# A nanobody at the surface of an Hfq-related protein

We begin with a nanobody of 118 residues, modelled against an Hfq-related domain-containing protein from Nostocales. It sits across the target's strands and reaches over to a helix.

Target sequence: MLTTEFDTSLPSIRQVQTLIKQTAVVEFKLLTGDLLTGRVIWQDPNCVCIVDENSQQTTVWKQAIAYIKSVNS

Starting nanobody: QVQLQESGGGLVQPGGSLRLSCAASGSISDDYVVGWYRQVPGKERELVATIFPDGGTTFADSARGRFTISRGNAKNTVYLQMNNLKPEDTAVYYCWSLRVGGYPEETWGQGTQVTVSS

Predicted starting complex, target first:
């Protein structure tokens, strides 16, 4: 069962959980070539949500992400 | 789940100031992102200000320089200080919170009307 469960045994899920708890500034490179920067505020199995410096929320499907880079500030 | 109640809305002349308060039924400081949305009838809600657990803040372009967001001394209160108000700031303002340190928990207040007109 368990349509709403994360698989928290995955290092990638745990990494994003840590970023959310810290509300860390993160850089996302998308497969579209776009670069998004902001604080991660939630995730589910398929998506992450970022709030940028303009208070704009962007929901990104994880499969569209090329890489994630923490930006400490 | 916390509950949110806004206050401080009202009628104000252009150039004036208002301070909105958001009171929560429990703490919203340590594991919560808290923000203010506003909505003009017929339009989508706009997130205008956000405060994070570390004290960081973000603002929409339309609010930057005129609005500030802060937490109260008690861990259950957030304020939106709005200065140099303009007629285009007329909207219903909603307090919004999202828990980030565990299972997500999103909560909205009932809204408070801000009207800016001469």
């Amino acid at each position: 069962m368990l349509t709403t469960e994360f698989d928290t045994s995955l290092p990638s899920i745990r990494q994003v959980q840590t970023l959310i708890k810290q509300t860390a500034v993160v850089e996302f490179k998308l497969l579209t070539g776009d670069l998004l920067t902001g604080r991660v505020i939630w995730q589910d199995p398929n998506c992450v949500c970022i709030v940028d410096e303009n208070s704009q929320q962007t929901t990104v499907w994880k499969q569209a992400i090329a890489y994630i880079k923490s930006v400490n500030s | 789940q916390v509950q949110l109640q806004e206050s401080g809305g009202g009628l104000v002349q252009p150039g004036g100031s208002l301070r909105l308060s958001c009171a929560a039924s429990g703490s919203i400081s340590d594991d919560y992102v808290v923000g203010w949305y506003r909505q003009v009838p017929g339009k989508e809600r706009e997130l205008v200000a956000t405060i994070f657990p570390d004290g960081g803040t973000t603002f929409a372009d339309s609010a930057r320089g005129r609005f500030t967001i802060s937490r109260g001394n008690a861990k259950n209160t957030v304020y939106l200080q709005m200065n140099n108000l303009k007629p285009e700031d007329t909207a219903v303002y909603y307090c919004w919170s999202l828990r980030v340190g565990g299972y997500p928990e999103e909560t909205w207040g009932q809204g408070t009307q801000v009207t800016v007109s001469s």

Numbering runs sequentially along each chain, without an antibody scheme. Every structure and binding effect here comes from prediction, not from laboratory measurement.

In the binder's CDR2 loop, F52 lies against target T23, R39 and V51, while D54 forms a salt bridge with target R39. Binder T50, T58 and the backbone of F59 hydrogen-bond to target S55, and framework residues Y37, L47 and R64 hold the surrounding stretch of the target, from E53 to Q57. CDR3 supplies a greasier contact, with L98 and V100 covering target I20, I41 and W42.

Each step makes one or more swaps in the baseline, the best design so far, and is judged against it.

## CDR2 and the target's strands

Step 1 is T58V+R99Y+V100I. Binder T58 touches target E53 and hydrogen-bonds to S55, binder R99 has no steady partner, and binder V100 rests on target I20 and I41. The variant is expected to be a weaker binder. It cannot be placed reliably on the target, so we have no new contacts to tell the swaps apart.

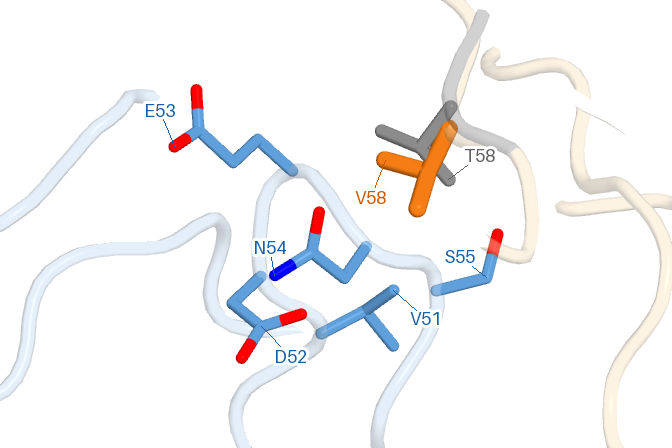
T58V laid onto the earlier pose near target V51 to S55, with the old side chain gray, the new one orange and target residues blue. Dashes in these pictures mark polar contacts in a single prediction; only those that persist from model to model count as bonds in the text.

Step 2 takes T58V alone, replacing the threonine that bonds to target S55 with a similar shape that lacks a hydroxyl. We again expect a weaker binder, and the pose is uncertain. In this arrangement of the interface, the hydroxyl probably helps hold CDR2 in place.

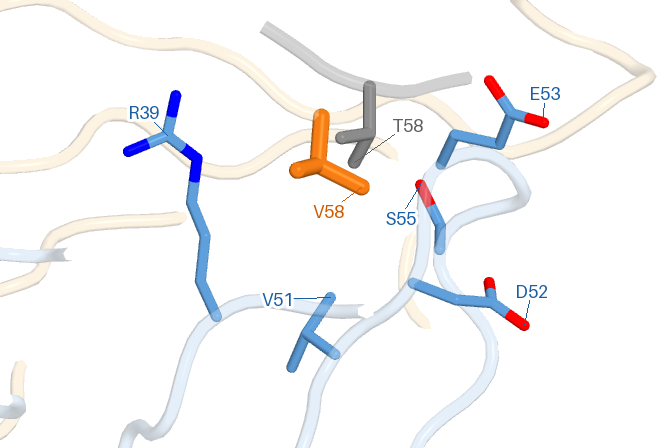
T58V beside target R39, V51, D52, E53 and S55.

In step 3, G56T gives a side chain to a binder glycine that only grazes target R39. The prediction is a weaker binder with no dependable pose. A branched residue may crowd this spot, or the loop may need backbone angles that come easily only to glycine.

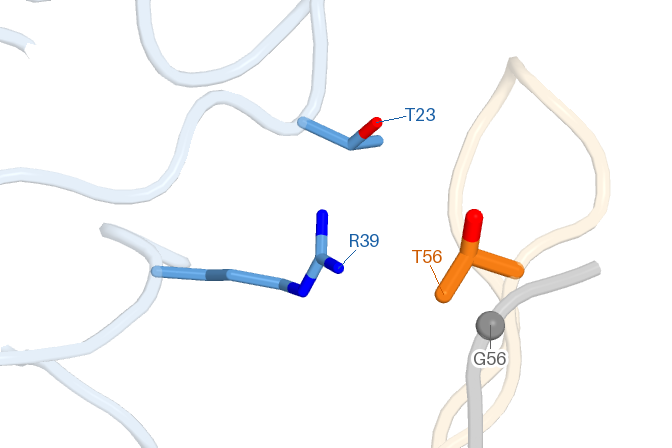
G56T with target T23 and R39.

Step 4 combines T50E+G56S+L98I. In the baseline, T50 bonds to target S55, G56 skims target R39, and L98 leans on target I41 and W42. This one is expected to bind more weakly, and its placement is unresolved. A new charge at position 50 or the loss of glycine could be responsible, but we cannot separate the swaps. The starting design remains our baseline.

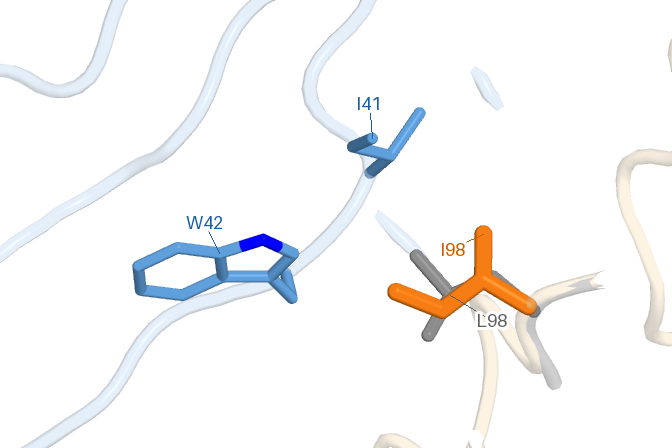
L98I overlaid on the earlier pose, next to target I41 and W42.

## Around target I20, I41 and W42

Step 5 is L98I+R99Y+V100I, all in CDR3. Binder L98 and V100 cover the target's I20, I41 and W42, while R99 between them makes no lasting contact. The result is expected to be a stronger binder, and it becomes the baseline.

Binder I98 keeps target W42, and Y99 still has no steady partner. I100 holds target I20 and I41 and adds a backbone hydrogen bond to Q17. Elsewhere, binder D31 gains a salt bridge to target K21, and binder V33 and F52 reach target I41, although T50 loses its bond to target S55. A better fit over the hydrophobic patch seems likely, with the credit belonging to the set.

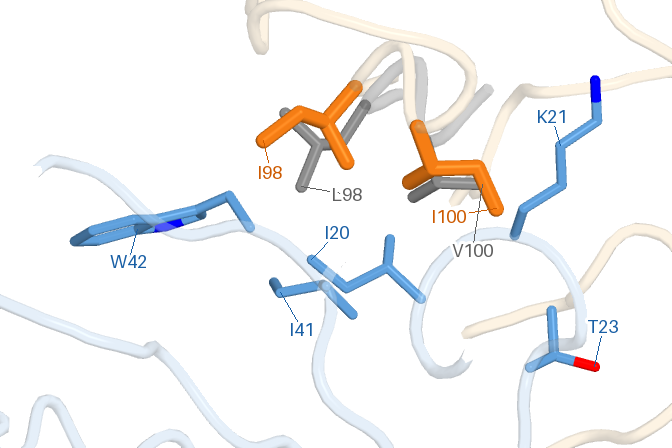
V100I and L98I among target I20, K21, T23, I41 and W42.

Step 6, F52E, replaces the binder ring that now spans target T23, R39, I41 and V51. A far weaker binder is predicted, with no reliable pose. You might imagine glutamate pairing with target R39, but much of this surface is nonpolar, and burying a charge against it is probably costly.

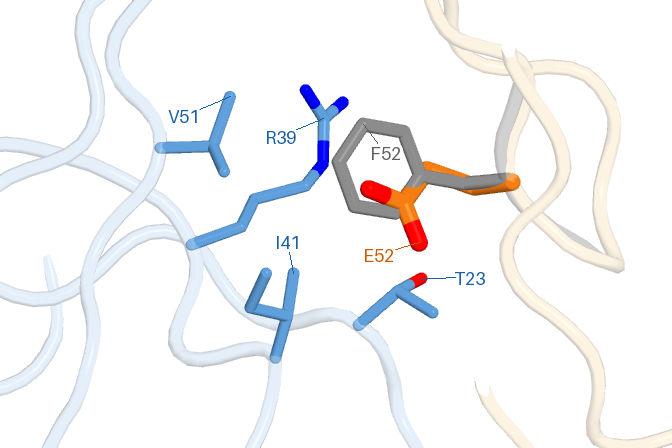
F52E superimposed on the earlier pose, with target T23, R39, I41 and V51.

Step 7 puts aspartate in place of that same ring, F52D. It too is expected to be a much weaker binder, and its position on the target is unclear. Both lengths of acid fare alike, which suggests that the site needs the broad nonpolar face of phenylalanine.

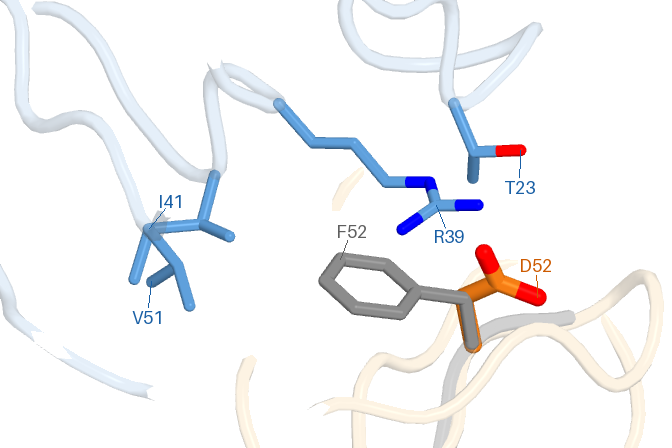
F52D laid onto the earlier pose, with target T23, R39, I41 and V51.

## CDR3 and the target's helix

Step 8 is I100F. The binder's isoleucine touches target I20 and I41, and its backbone bonds to Q17. Here we expect a far stronger binder, and the swap is carried forward.

F100 keeps the backbone bond and lies along target Q17, I20 and K21, leaving I41. These residues share a face of the helix, and the ring plausibly covers both the isoleucine and the carbon stems of its polar neighbors. CDR2 adjusts as well: P53 moves from target T23 to K21, and D54 meets target Q22, while F52 releases target V51 and T58 releases target E53. Framework Y37 also settles against target Q57.

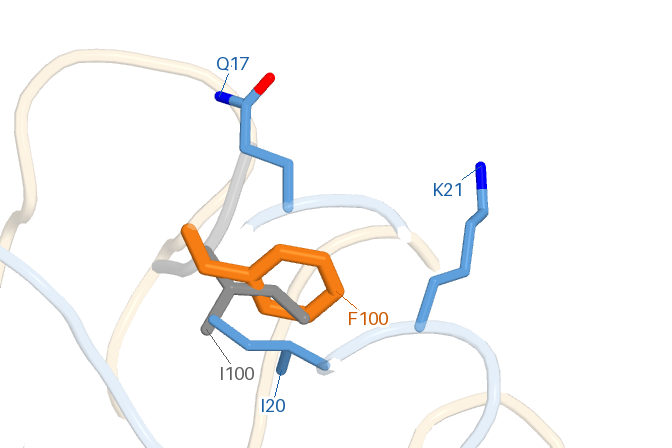
I100F with target Q17, I20 and K21, the old binder laid onto the new pose.

Step 9 brings P53L+F100V+G101Y. Binder P53 touches target K21, F100 lies along the target helix, and the backbone of G101 bonds to target Q17. The combination is expected to be a far weaker binder, and no trustworthy pose emerges. Valine probably covers too little of the helix, though replacing a proline and a glycine could also reshape both loops.

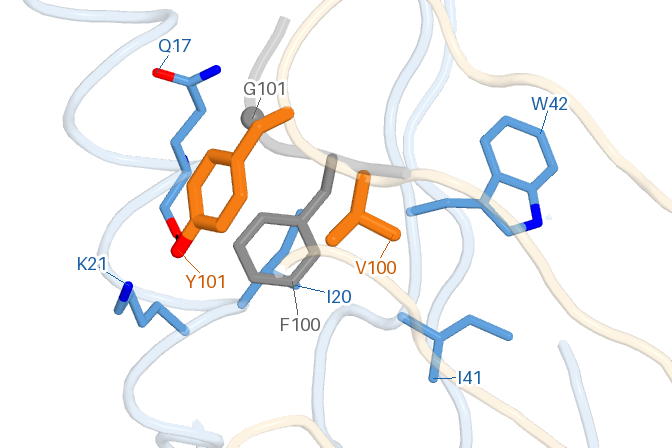
F100V and G101Y near target Q17, I20, K21, I41 and W42.

## The target's loops

Step 10 applies T58V to the current baseline, where binder T58 hydrogen-bonds to target S55 but no longer touches E53. This time a stronger binder is predicted, and V58 joins the baseline.

The valine nestles against target E53 and S55, while binder F59 loses its backbone bond to S55. Remember that this very swap was unfavorable in step 2. Perhaps the revised CDR3 now anchors the complex well enough that a snug nonpolar contact is worth more here than the hydroxyl. The effect of a swap depends on the design around it.

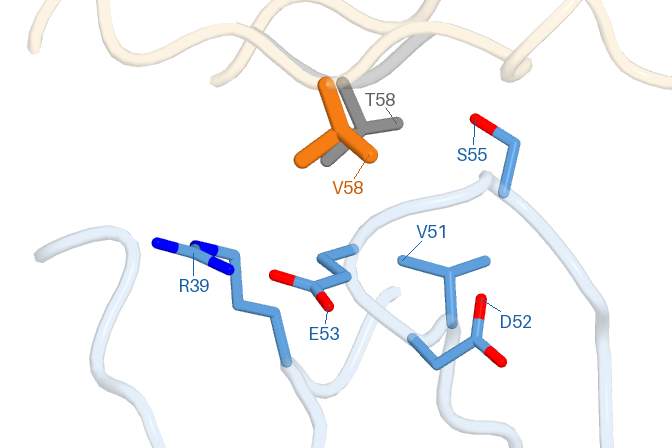
T58V shown with target R39, V51, D52, E53 and S55.

Step 11 is G102R, at a binder glycine that only brushes target F6, T8 and Q17. It is expected to give a weaker binder. The arginine makes a hydrogen bond to target T8, but neighboring binder Y103 loses contact with target P45. The new bond apparently does not repay the disturbance to the loop.

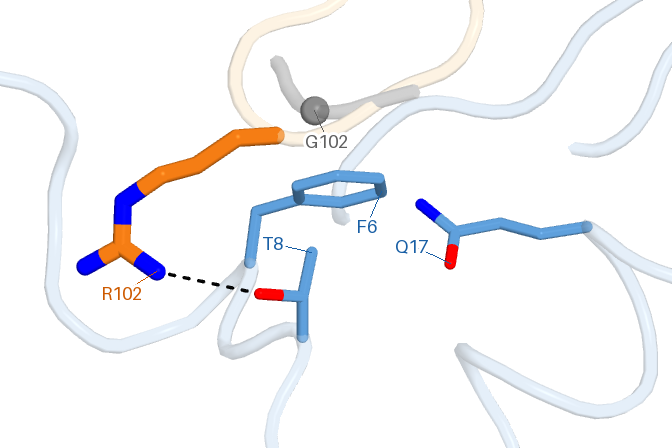
G102R alongside target F6, T8 and Q17.

## Both loops around target K21

In step 12 we have P53L+D54S+F100T. Binder P53 meets target K21, D54 touches target Q22 and bonds to T23, and F100 covers target Q17, I20 and K21. A much weaker binder is expected.

CDR2 stays engaged, with L53 against target I20 and K21 and S54 bonding to target T23. T100, however, retains only target I20, and binder F52 loses that residue. The reduced cover of the helix is a plausible cause, though the CDR2 swaps may contribute.

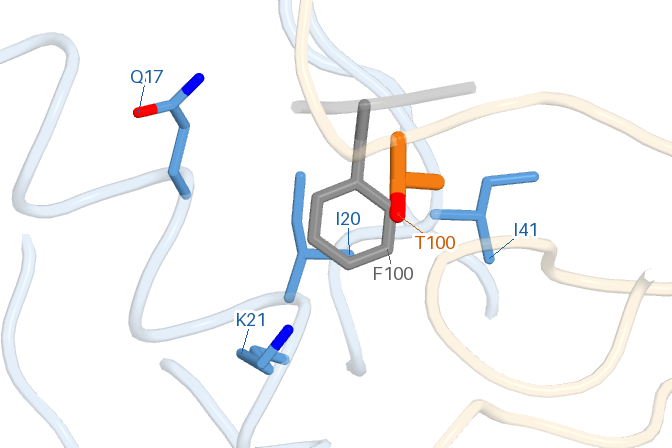
F100T with target Q17, I20, K21 and I41.

Step 13 changes a run of CDR2, F52I+P53Q+D54H. In this baseline F52 contacts target I20, T23, R39 and I41, while P53 and D54 follow the target from K21 to T23. The variant is predicted to bind far more weakly.

I52 reaches only target K21, and neither Q53 nor H54 finds a steady partner. Binder D31 also loses its salt bridge, and binder V33 comes away from target I41. It looks as though this stretch helps seat CDR1 as well.

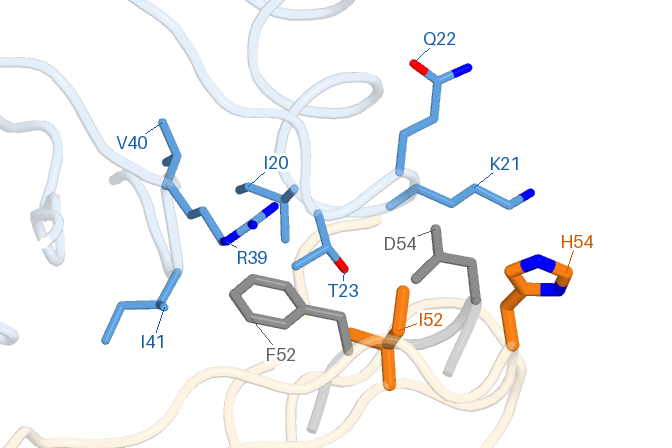
F52I and D54H near target I20 to T23 and R39 to I41.

Step 14 is G56A+F100D+Y103H. Binder G56 lies at the fringe of target T23, F100 covers the target helix, and Y103 rests against target F6 and P45. We expect a far weaker binder, with no settled pose to inspect. Putting a small acid where a ring covered target I20 is a likely penalty, but its share is unknown.

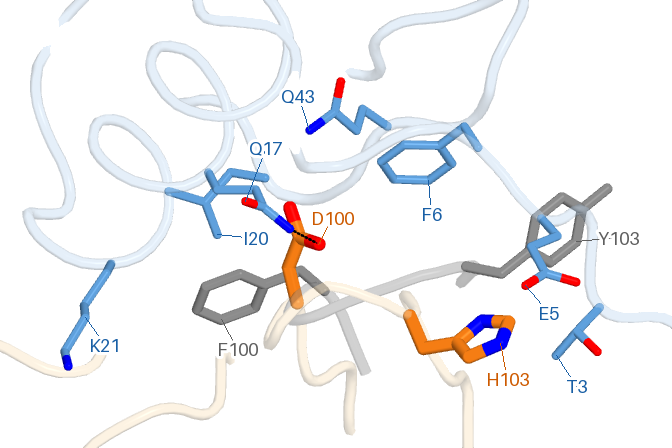
F100D and Y103H with target residues including F6, Q17, I20 and K21.

Step 15 makes P53D+F100V+P104H. The binder's P53 and P104 touch target K21 and D44 respectively, and F100 lies on the target helix. Again the prediction is a much weaker binder that cannot be placed with confidence. An acid near target K21 sounds attractive, but any benefit may be outweighed by losing the ring and the stiffness of both prolines.

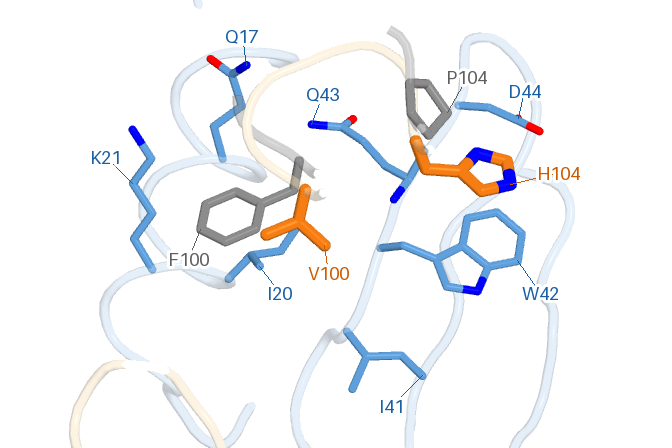
F100V and P104H with target Q17, I20, K21 and I41 to D44.

Step 16 is V33I+F100I+G101W. Binder V33 touches target I41, F100 covers the target helix, and the backbones of F100 and G101 bond to target Q17. This design is expected to be a far weaker binder.

There is still plenty of contact: I33 meets target I20 and I41, I100 meets target I20 and K21, and W101 lies against target Q17 and K21. But the backbone bonds to Q17 are gone, and binder F52 leaves target I20. Together with step 8, this suggests that bulk nearby is no substitute for a well-seated ring at position 100.

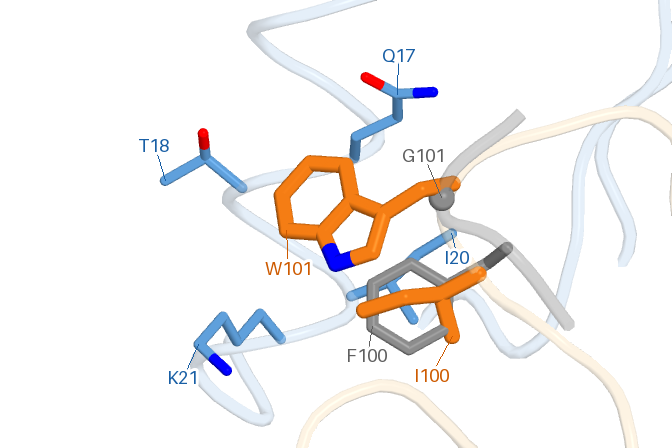
F100I and G101W beside target Q17, T18, I20 and K21.

## The rim of the interface

Step 17, F59I, changes a binder residue in only glancing contact with target E53, N54 and S55. Predicted binding is about the same, so the baseline keeps F59. Isoleucine skims the same residues, and a backbone bond to target S55 passes from binder A60 to L47. This side chain probably contributes little to the interface.

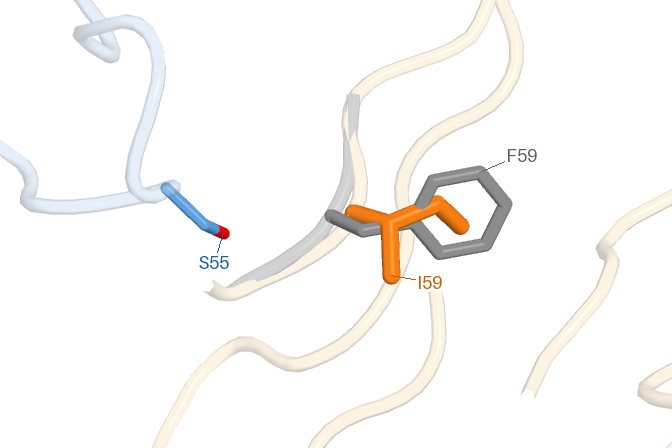
F59I next to target S55.

Step 18 is G102I, back at the binder glycine that lightly touches target F6, T8 and Q17. The expectation is a far weaker binder, without a reliable pose. A side chain that branches so close to the backbone may not fit this part of CDR3.

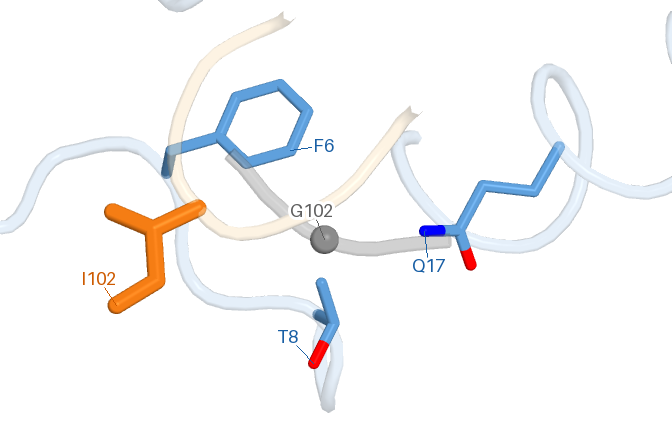
G102I overlaid on the earlier pose, with target F6, T8 and Q17.

Step 19, G102P, puts a rigid residue at the same lightly touching position. It is also expected to be a much weaker binder. Proline contacts target T8 and binder D54 gains a backbone bond to target K21, but binder Y103 loses both target F6 and P45. Taking arginine, isoleucine and proline together, we can infer that glycine supplies the room or flexibility that lets Y103 reach its partners.

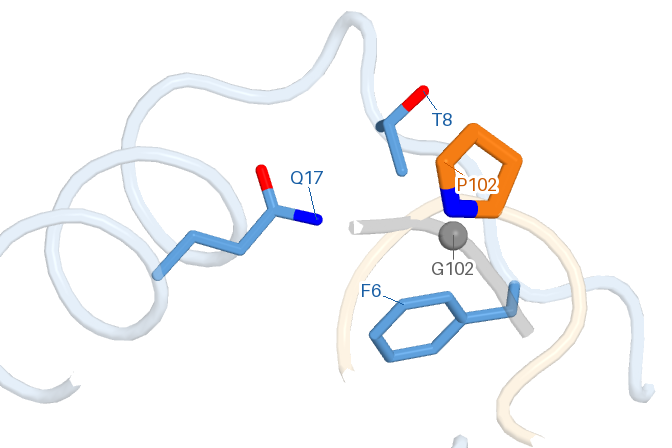
G102P facing target F6, T8 and Q17.

## The whole interface

The best design is the baseline set in step 10, carrying T58V+L98I+R99Y+V100F relative to the start. It is expected to be a far stronger binder than the starting nanobody, and its interface is predicted with confidence.

Final nanobody: QVQLQESGGGLVQPGGSLRLSCAASGSISDDYVVGWYRQVPGKERELVATIFPDGGTVFADSARGRFTISRGNAKNTVYLQMNNLKPEDTAVYYCWSIYFGGYPEETWGQGTQVTVSS

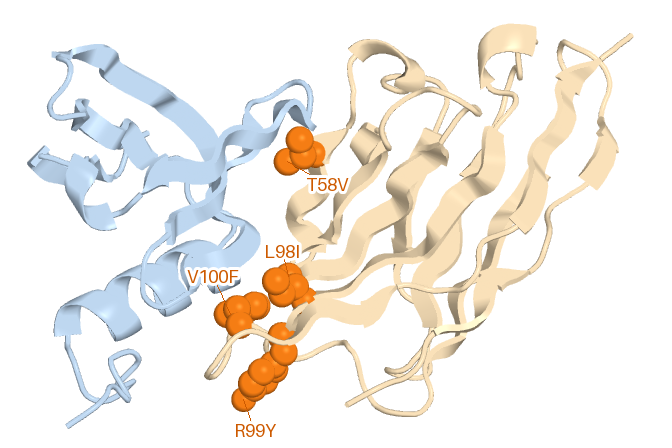
The final complex, with the target pale blue, the binder pale orange and side chains that differ from the start as orange spheres.

So what does this target want? Above all, the predictions favor phenylalanine at binder positions 52 and 100, the first over target I20, T23, R39 and I41, the second along target Q17, I20 and K21. Binder V33, W96 and I98 extend the nonpolar cover to target I41 and W42, although I98 and the noncontacting Y99 are never tested alone. Around this core, binder D31 pairs with target K21, D54 bonds to target T23, the CDR3 backbone bonds to target Q17, and the framework holds the target from E53 to Q57.

The predictions also favor glycine at binder position 102, beside Y103, and on thinner evidence at 56. Valine at 58 is favored only with the revised CDR3, while 59 accepts either phenylalanine or isoleucine. They argue against acids at 52, smaller side chains at 100, and swaps that add a contact at the rim while displacing a neighboring ring.